Shaping a minibinder for a bacterial PTS EIIA domain

The surface this binder covers combines a largely hydrophobic helix face with neighboring loops and several arginines. It belongs to a PTS EIIA type-2 domain-containing protein from a Planctomycetota bacterium, and our 69-residue minibinder meets it with its first and third helices.

Target sequence: MFVVSRHLRPERVMLDMEVGGREEAIRALAECLRDAAEVKDFDGFVQDVLRREKQGSTAVGMGVAIPHARTDKVQGFVVAVGRLKEPIKWPSPDNQPVQLLFLMGTSTKIVARYIQIVAHLTRILRHGDFREKLLKAATAEELVHLFLSEERAEK

Starting binder: MTEREREERERERIILRSAVKIVLENFERSGPSSEDAREILRYFKSKNFDDFSEKELEDAFDLMIEKLQ

The predicted pose of the binder on its target:
């Protein structure tokens, strides 16, 4: 069973981000992944995420966006979680500004894994109580532990 | 059903629908070209995307995982 918490580390969490738009948000959060072993071409990965976002917004509603790329510049899977200090405009299905970001990269060879990750995030993020906990987390370590706890309760 | 419960179910439906749509858009542009992949895309284009039930959307991830390797 795939779980997001196995790929989260405190250094891949960025809290209270101050950014002016979605491109700046993506670029800022991506810095958490610059030295990740899975990222083989950091600049190419960031370009692929920005290209995907321009092809169609990855905001899913309720202040959440999942900017991502399926790309050969990444091996395996990486995720960084961002919380913006202030919500920002982002084309969204419910016209709500975005405050929580799940920046992801996955190999083009891992189709099932990508789908499993998105499905798992959808199941936990659709709960308003969990989103509130993420918004109130005081530290990156606390945020990571919230995912572990929520994933155990979901089973 | 209270107003709060109705609003929460609508919010949950929005996230689910949007996540499924995002995954399907990826496969339409650069995903697998197998007959199973084409069948899945045809199914989700068979009617307005907003007309799929919550259960159909929840099942969509399992279907895609099963059929799209």
């Amino acid at each position: 069973m795939f779980v997001v918490s196995r790929h989260l580390r405190p250094e891949r969490v960025m809290l209270d981000m101050e950014v002016g738009g979605r491109e700046e948000a993506i670029r800022a959060l991506a810095e958490c992944l610059r030295d990740a072993a899975e990222v083989k071409d950091f600049d190419g990965f960031v370009q692929d995420v920005l290209r995907r976002e321009k092809q169609g917004s990855t905001a899913v509603g309720m202040g959440v966006a999942i900017p991502h790329a399926r790309t050969d510049k990444v091996q395996g899977f990486v995720v960084a979680v961002g919380r913006l200090k202030e919500p920002i405009k982002w084309p969204s299905p419910d016209n709500q500004p975005v405050q929580l970001l799940f920046l992801m990269g996955t190999s083009t060879k891992i189709v099932a894994r990508y789908i499993q990750i998105v499905a798992h995030l959808t199941r936990i993020l659709r709960h308003g109580d969990f989103r509130e906990k993420l918004l109130k987390a005081a530290t990156a370590e606390e945020l990571v532990h919230l995912f572990l706890s929520e994933e155990r309760a979901e089973k | 059903m209270t107003e709060r419960e109705r609003e929460e179910r609508e919010r949950e439906r929005i996230i689910l629908r949007s996540a499924v749509k995002i995954v399907l858009e990826n496969f339409e542009r650069s995903g697998p070209s197998s007959e199973d992949a084409r069948e899945i895309l045809r199914y989700f284009k068979s009617k307005n995307f907003d007309d799929f039930s919550e259960k159909e959307l929840e099942d969509a991830f399992d279907l895609m995982i099963e059929k799209l390797q």

Nothing here is measured at the bench: the structures and the outcomes are all computed predictions. Each variant is built on the running best and compared with it, and its replacements carry forward only if it ranks better.

Problem: Binder I15, in the first helix, rests against target V60, M62 and R126, while Y43, in the second, has no steady target contact. What do I15→V and Y43→K do?

Solution: Predicted binding is weaker. Valine keeps those partners and adds target T122, and K43 stays off the interface, so the contacts offer no clear explanation.

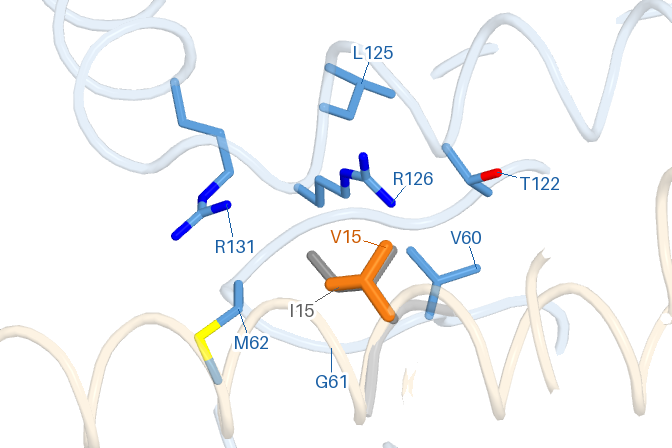
I15→V near target V60, M62, T122 and R126, with the old side chain gray, the new one orange and target residues blue. In every panel, a dashed line is a polar contact in that particular model; the description keeps to bonds found in a majority of the models.

Problem: Binder E12 lies against target R126. What happens when E12→Q removes its charge?

Solution: The ranking is essentially unchanged, and the starting design stays. Glutamine still lies against R126, suggesting that the charge matters little in this setting.

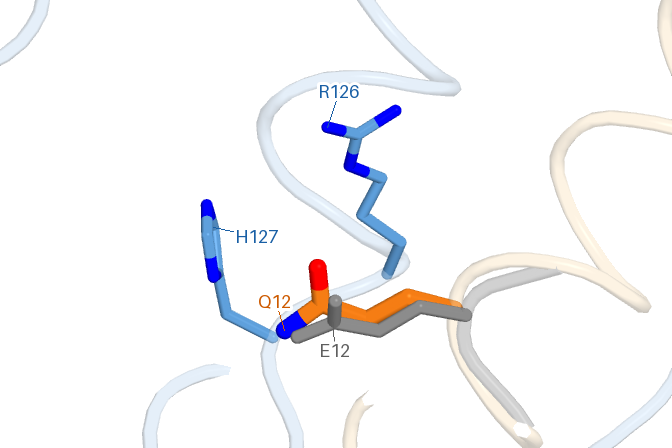
E12→Q beside target R126 and H127.

Problem: Binder E8 hydrogen-bonds to the backbone of target G128, and binder F27 sits among target R70, V111, Y114 and I115. How do E8→Q and F27→N fare?

Solution: The variant ranks worse. Q8 has no lasting contact, and N27 trades the ring's packing for a hydrogen bond to R70. Either loss could be responsible.

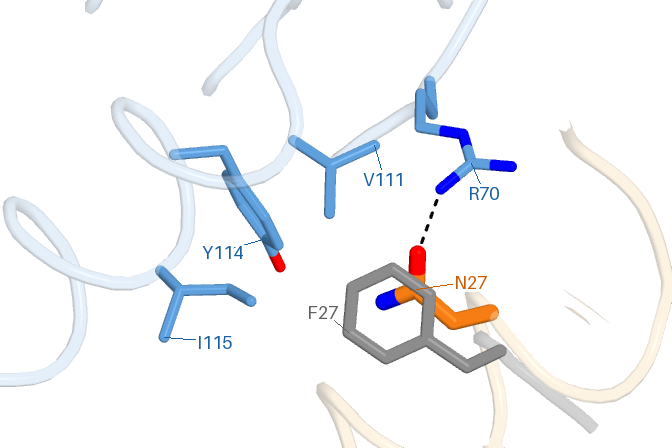
F27→N among target R70, V111, Y114 and I115.

Problem: Target R126 touches binder E12 and forms a salt bridge with E54 in the binder's third helix. What if E12→Q comes with E54→A?

Solution: Predicted affinity falls. Q12 keeps its contact, but alanine cannot make the bridge. Since E12→Q alone is neutral, losing the acid at 54 is the likely cause.

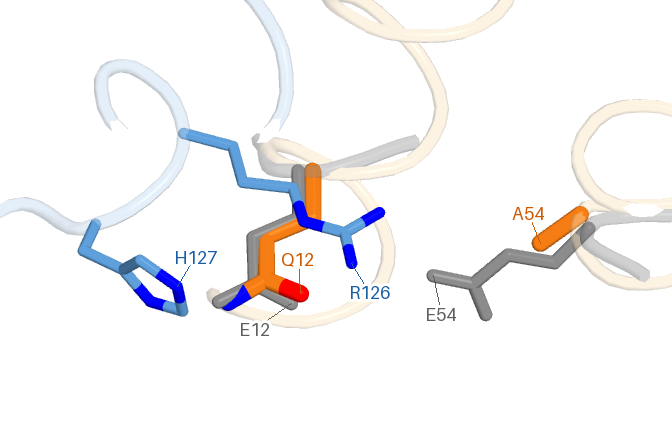
E12→Q and E54→A with target R126 and H127.

Problem: Binder E12 touches target R126, while binder R29 leans on target Q55 and hydrogen-bonds to its backbone. What follows from E12→D and R29→E?

Solution: The modelled interaction gets weaker. The shorter D12 still reaches R126, but E29 lets go of Q55. That may be the cost, though neither replacement is tested alone.

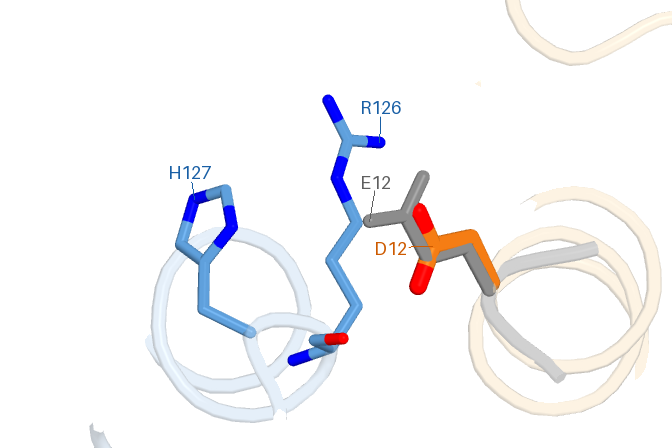
E12→D beside target R126 and H127.

Problem: Binder I14 touches P93 in a target loop, and binder L16 touches T122 in a target helix. What do I14→E and L16→E bring?

Solution: The variant ranks far worse, and the binder can no longer be placed on the target with confidence. Partly burying charges where hydrophobic side chains sat is a plausible reason.

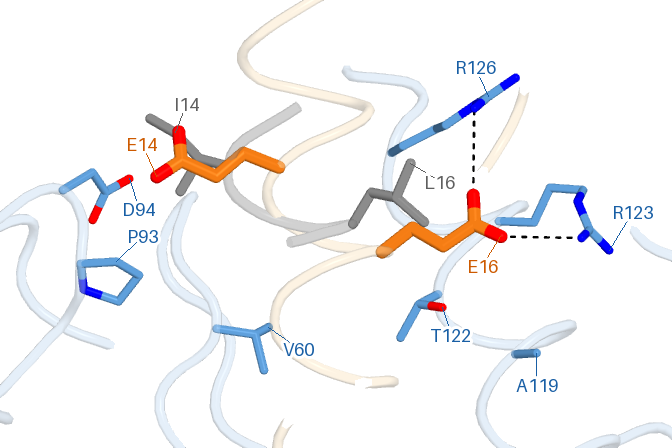
I14→E and L16→E with target P93, D94, T122 and R126.

Problem: Binder S30 only grazes target R70, and binder D62 has no stable partner on the target. How about S30→I with D62→I?

Solution: Predicted binding is much weaker. I30 settles against R70 and I62 remains unengaged, while binder N26 and F27 lose their packing against target Y114. Added bulk may disturb this end of the first helix.

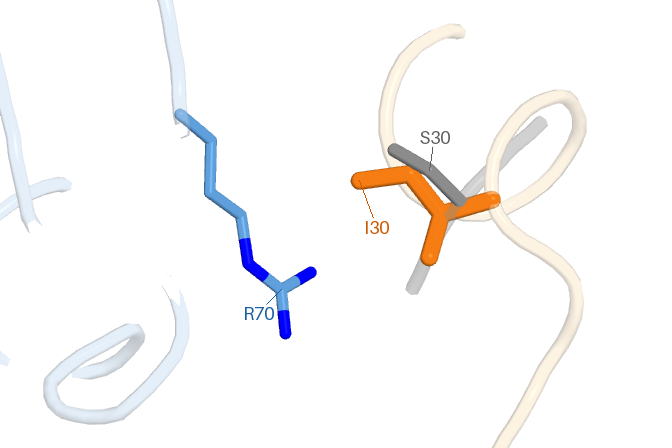
S30→I beside target R70.

Problem: Binder N26 hydrogen-bonds to target R52, H68 and Y114, whereas binder R9 makes no steady contact. What is the effect of R9→A and N26→D?

Solution: Predicted affinity rises, and both replacements enter the running best. D26 keeps the bonds to H68 and Y114 and forms a salt bridge with R52. It also meets target R70, so an acid seems well suited to this positive site, although A9 may contribute.

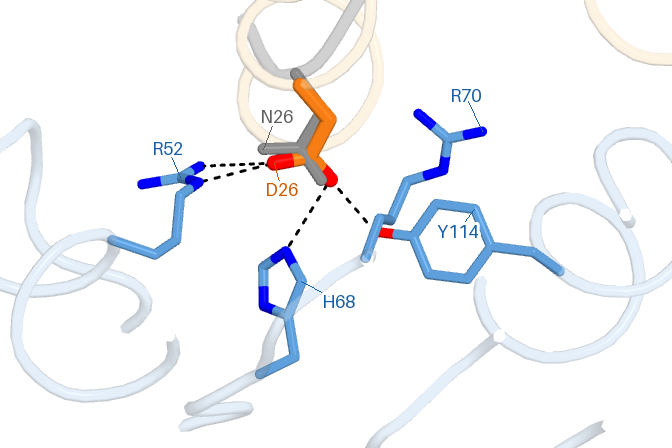
N26→D among target R52, H68, R70 and Y114.

Problem: The ring of binder F27 contacts target R70, V111, Y114 and I115. What does F27→L do?

Solution: It ranks better and is carried forward. Leucine itself only brushes V111 and I115, but binder V23 gains packing against target Y114, and binder D26 against target R52, as some other contacts lapse. A smaller side chain that stays hydrophobic may let its neighbors settle.

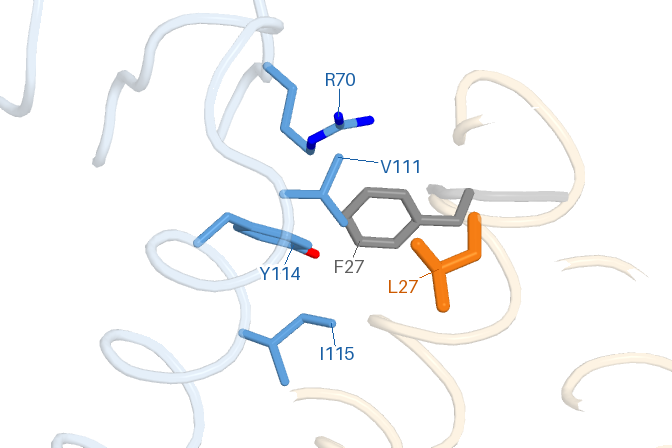
F27→L among target R70, V111, Y114 and I115.

Problem: Binder S30 now hydrogen-bonds to target R70, and I65 in the binder's third helix lies across target I115 and Q116. How do S30→D and I65→K fare?

Solution: Binding is predicted to weaken. D30 gains a salt bridge with R70, but K65 keeps only Q116. Lost hydrophobic contact with I115 may outweigh the new charge pair.

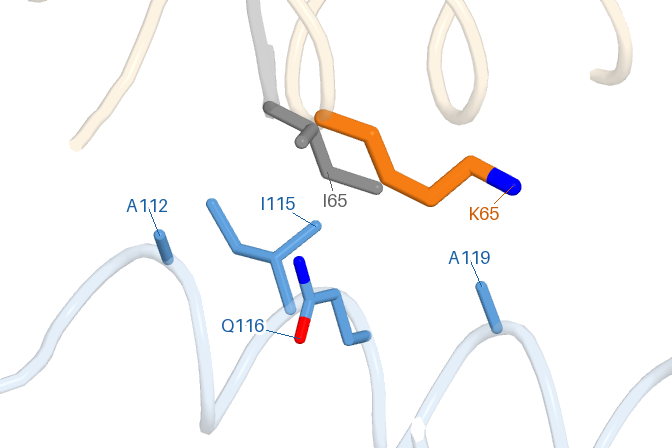
I65→K near target A112, I115, Q116 and A119.

Problem: Binder F61 covers I115, V118 and A119 on the target helix. What happens when F61→Y adds a hydroxyl?

Solution: The variant ranks worse. Tyrosine touches the same residues, so its contacts do not explain why. Perhaps the hydroxyl sheds water without finding a partner on this nonpolar patch.

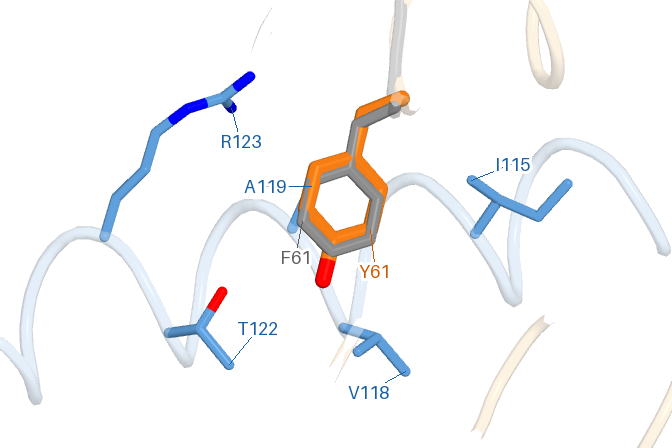
F61→Y against target I115, V118 and A119.

Problem: Binder R11 touches target M62 and sits near the like charge of target R131. Binder E25 forms a salt bridge with target R52. What comes of R11→Q and E25→F?

Solution: The modelled interaction gets stronger, making this the running best. Q11 keeps M62 and hydrogen-bonds to R131, F25 lies against target R52 and Q55, and binder E12 gains a salt bridge with target R126. Relief of repulsion and new aromatic packing may both help, but their shares cannot be separated.

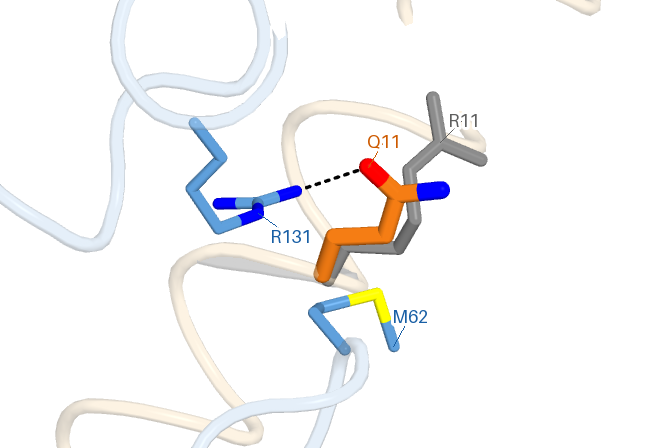
R11→Q beside target M62 and R131.

Problem: Binder E58 forms a salt bridge with target R126, and binder L68 touches target V111. What do E58→N and L68→N do?

Solution: Predicted affinity falls sharply. N58 hydrogen-bonds to target R123 instead, and R126 loses its bridges to both binder positions 58 and 12. N68 touches target V111, A112 and I115, but a polar amide probably suits those nonpolar neighbors poorly.

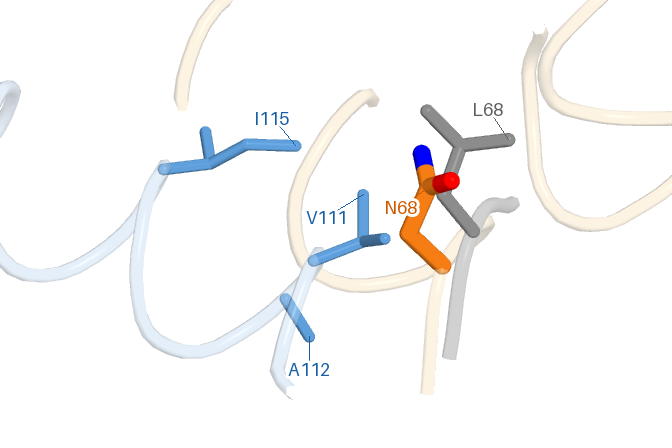
L68→N near target V111, A112 and I115.

Problem: The backbone of binder S30 hydrogen-bonds to target R70, and binder M64 rests on target I115. What if S30→Q and M64→Y enlarge both?

Solution: This pair ranks far worse. Q30 engages R70 through hydrogen bonds and packing, but Y64 hardly reaches I115, and binder F61 loses target V118. The rigid ring may fit badly where flexible methionine sat, though Q30 could share the blame.

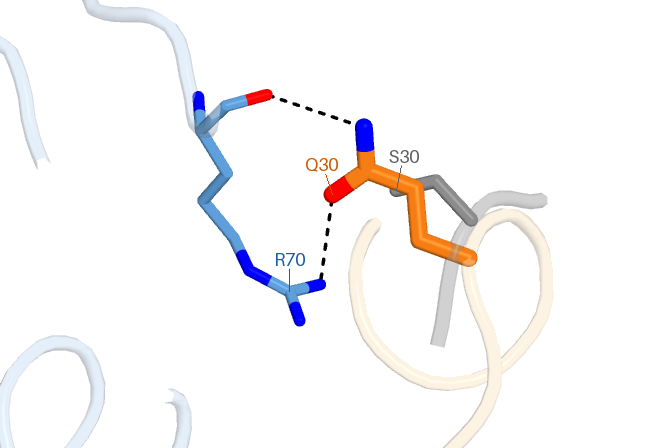
S30→Q beside target R70.

Problem: Binder I15 now spans target V60, M62, T122 and R126, while binder I65 meets target I115 and Q116. How do I15→A and I65→V fare?

Solution: Predicted binding is weaker. V65 keeps its partners, whereas A15 retains only M62. Alanine seems too short to reach from the target's loop to its helix, although trimming position 65 may also matter.

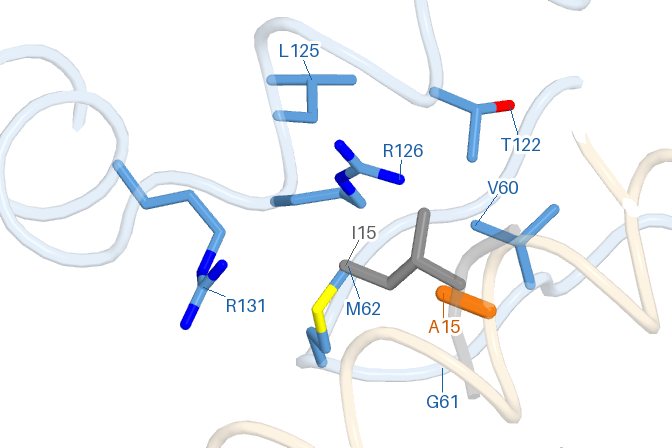
I15→A near target V60, M62, T122 and R126.

Problem: Binder M64 lies against target I115. What does M64→L do on its own?

Solution: The modelled interaction weakens. Leucine still meets I115, and binder L68 now does too, so the contacts leave this unexplained. Methionine's unbranched chain may simply fit more comfortably.

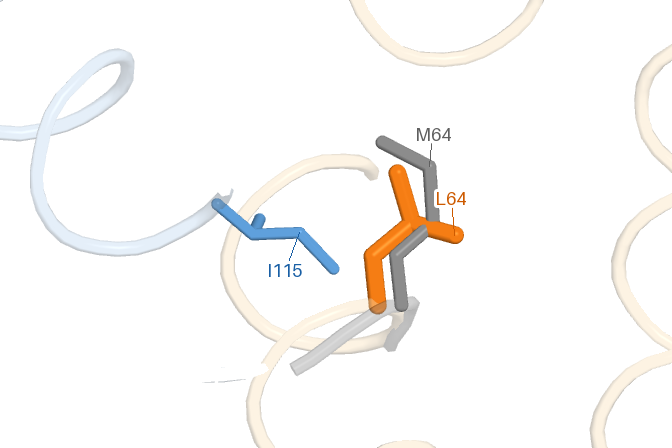
M64→L beside target I115.

Problem: With binder E58 bridging to target R126 and binder M64 touching target I115, what happens when E58→N joins M64→L?

Solution: The combination ranks worse. L64 keeps I115, while N58 again leaves R126 for target R123, which also gains a salt bridge with binder D62. Because M64→L is unfavorable alone, the effect of N58 remains uncertain.

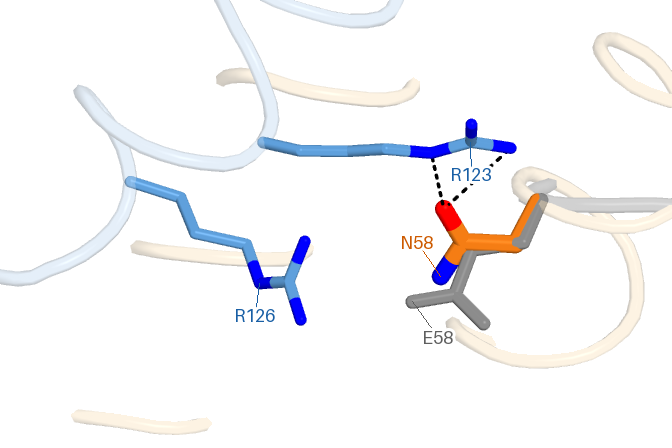
E58→N with target R123 and R126.

Problem: Binder I14 contacts target P93, and binder F61 contacts target V118 and A119. What results from I14→D and F61→L?

Solution: Predicted affinity falls. D14 loses P93 and only skims target V60, while L61 keeps A119 but not V118. Each gives up hydrophobic packing, so either could account for the drop.

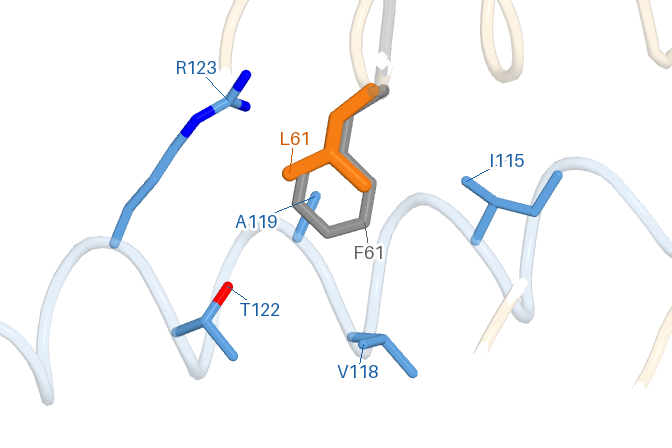
F61→L near target I115, V118 and A119.

The overall best design carries R9→A, R11→Q, E25→F, N26→D and F27→L. It ranks far better than the start, and its interface is predicted with confidence.

Final binder: MTEREREEAEQERIILRSAVKIVLFDLERSGPSSEDAREILRYFKSKNFDDFSEKELEDAFDLMIEKLQ

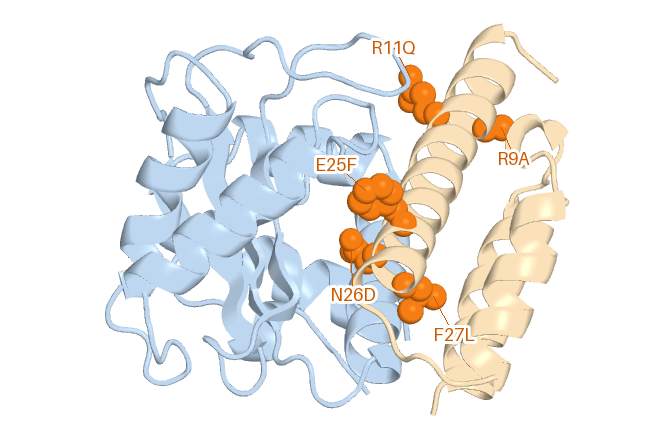
The whole final complex, with the target pale blue, the binder pale orange and side chains that differ from the start as orange spheres.

For this target, the predictions favor a hydrophobic core shared between two binder helices. In the first, I14, I15 and I22 cover the target's loops, while V23 and L27 meet its helix around I115. Leucine is preferred to phenylalanine at 27. In the third, F61, M64, I65 and L68 follow the target from V111 to A119, and even the conservative F61→Y and M64→L are disfavored.

Around that core, the predictions favor side chains matched to the target's arginines: aspartate at binder 26 for target R52, H68 and Y114, acids facing target R126, neutral glutamine at binder 11 beside target R131, and an aromatic ring at binder 25 against target R52 and Q55. These preferences come from paired replacements, so they are less certain individually. With the same caution, the predictions argue against shrinking binder I15, reversing the charge of binder R29, enlarging binder S30, or putting charged or polar groups into the hydrophobic core.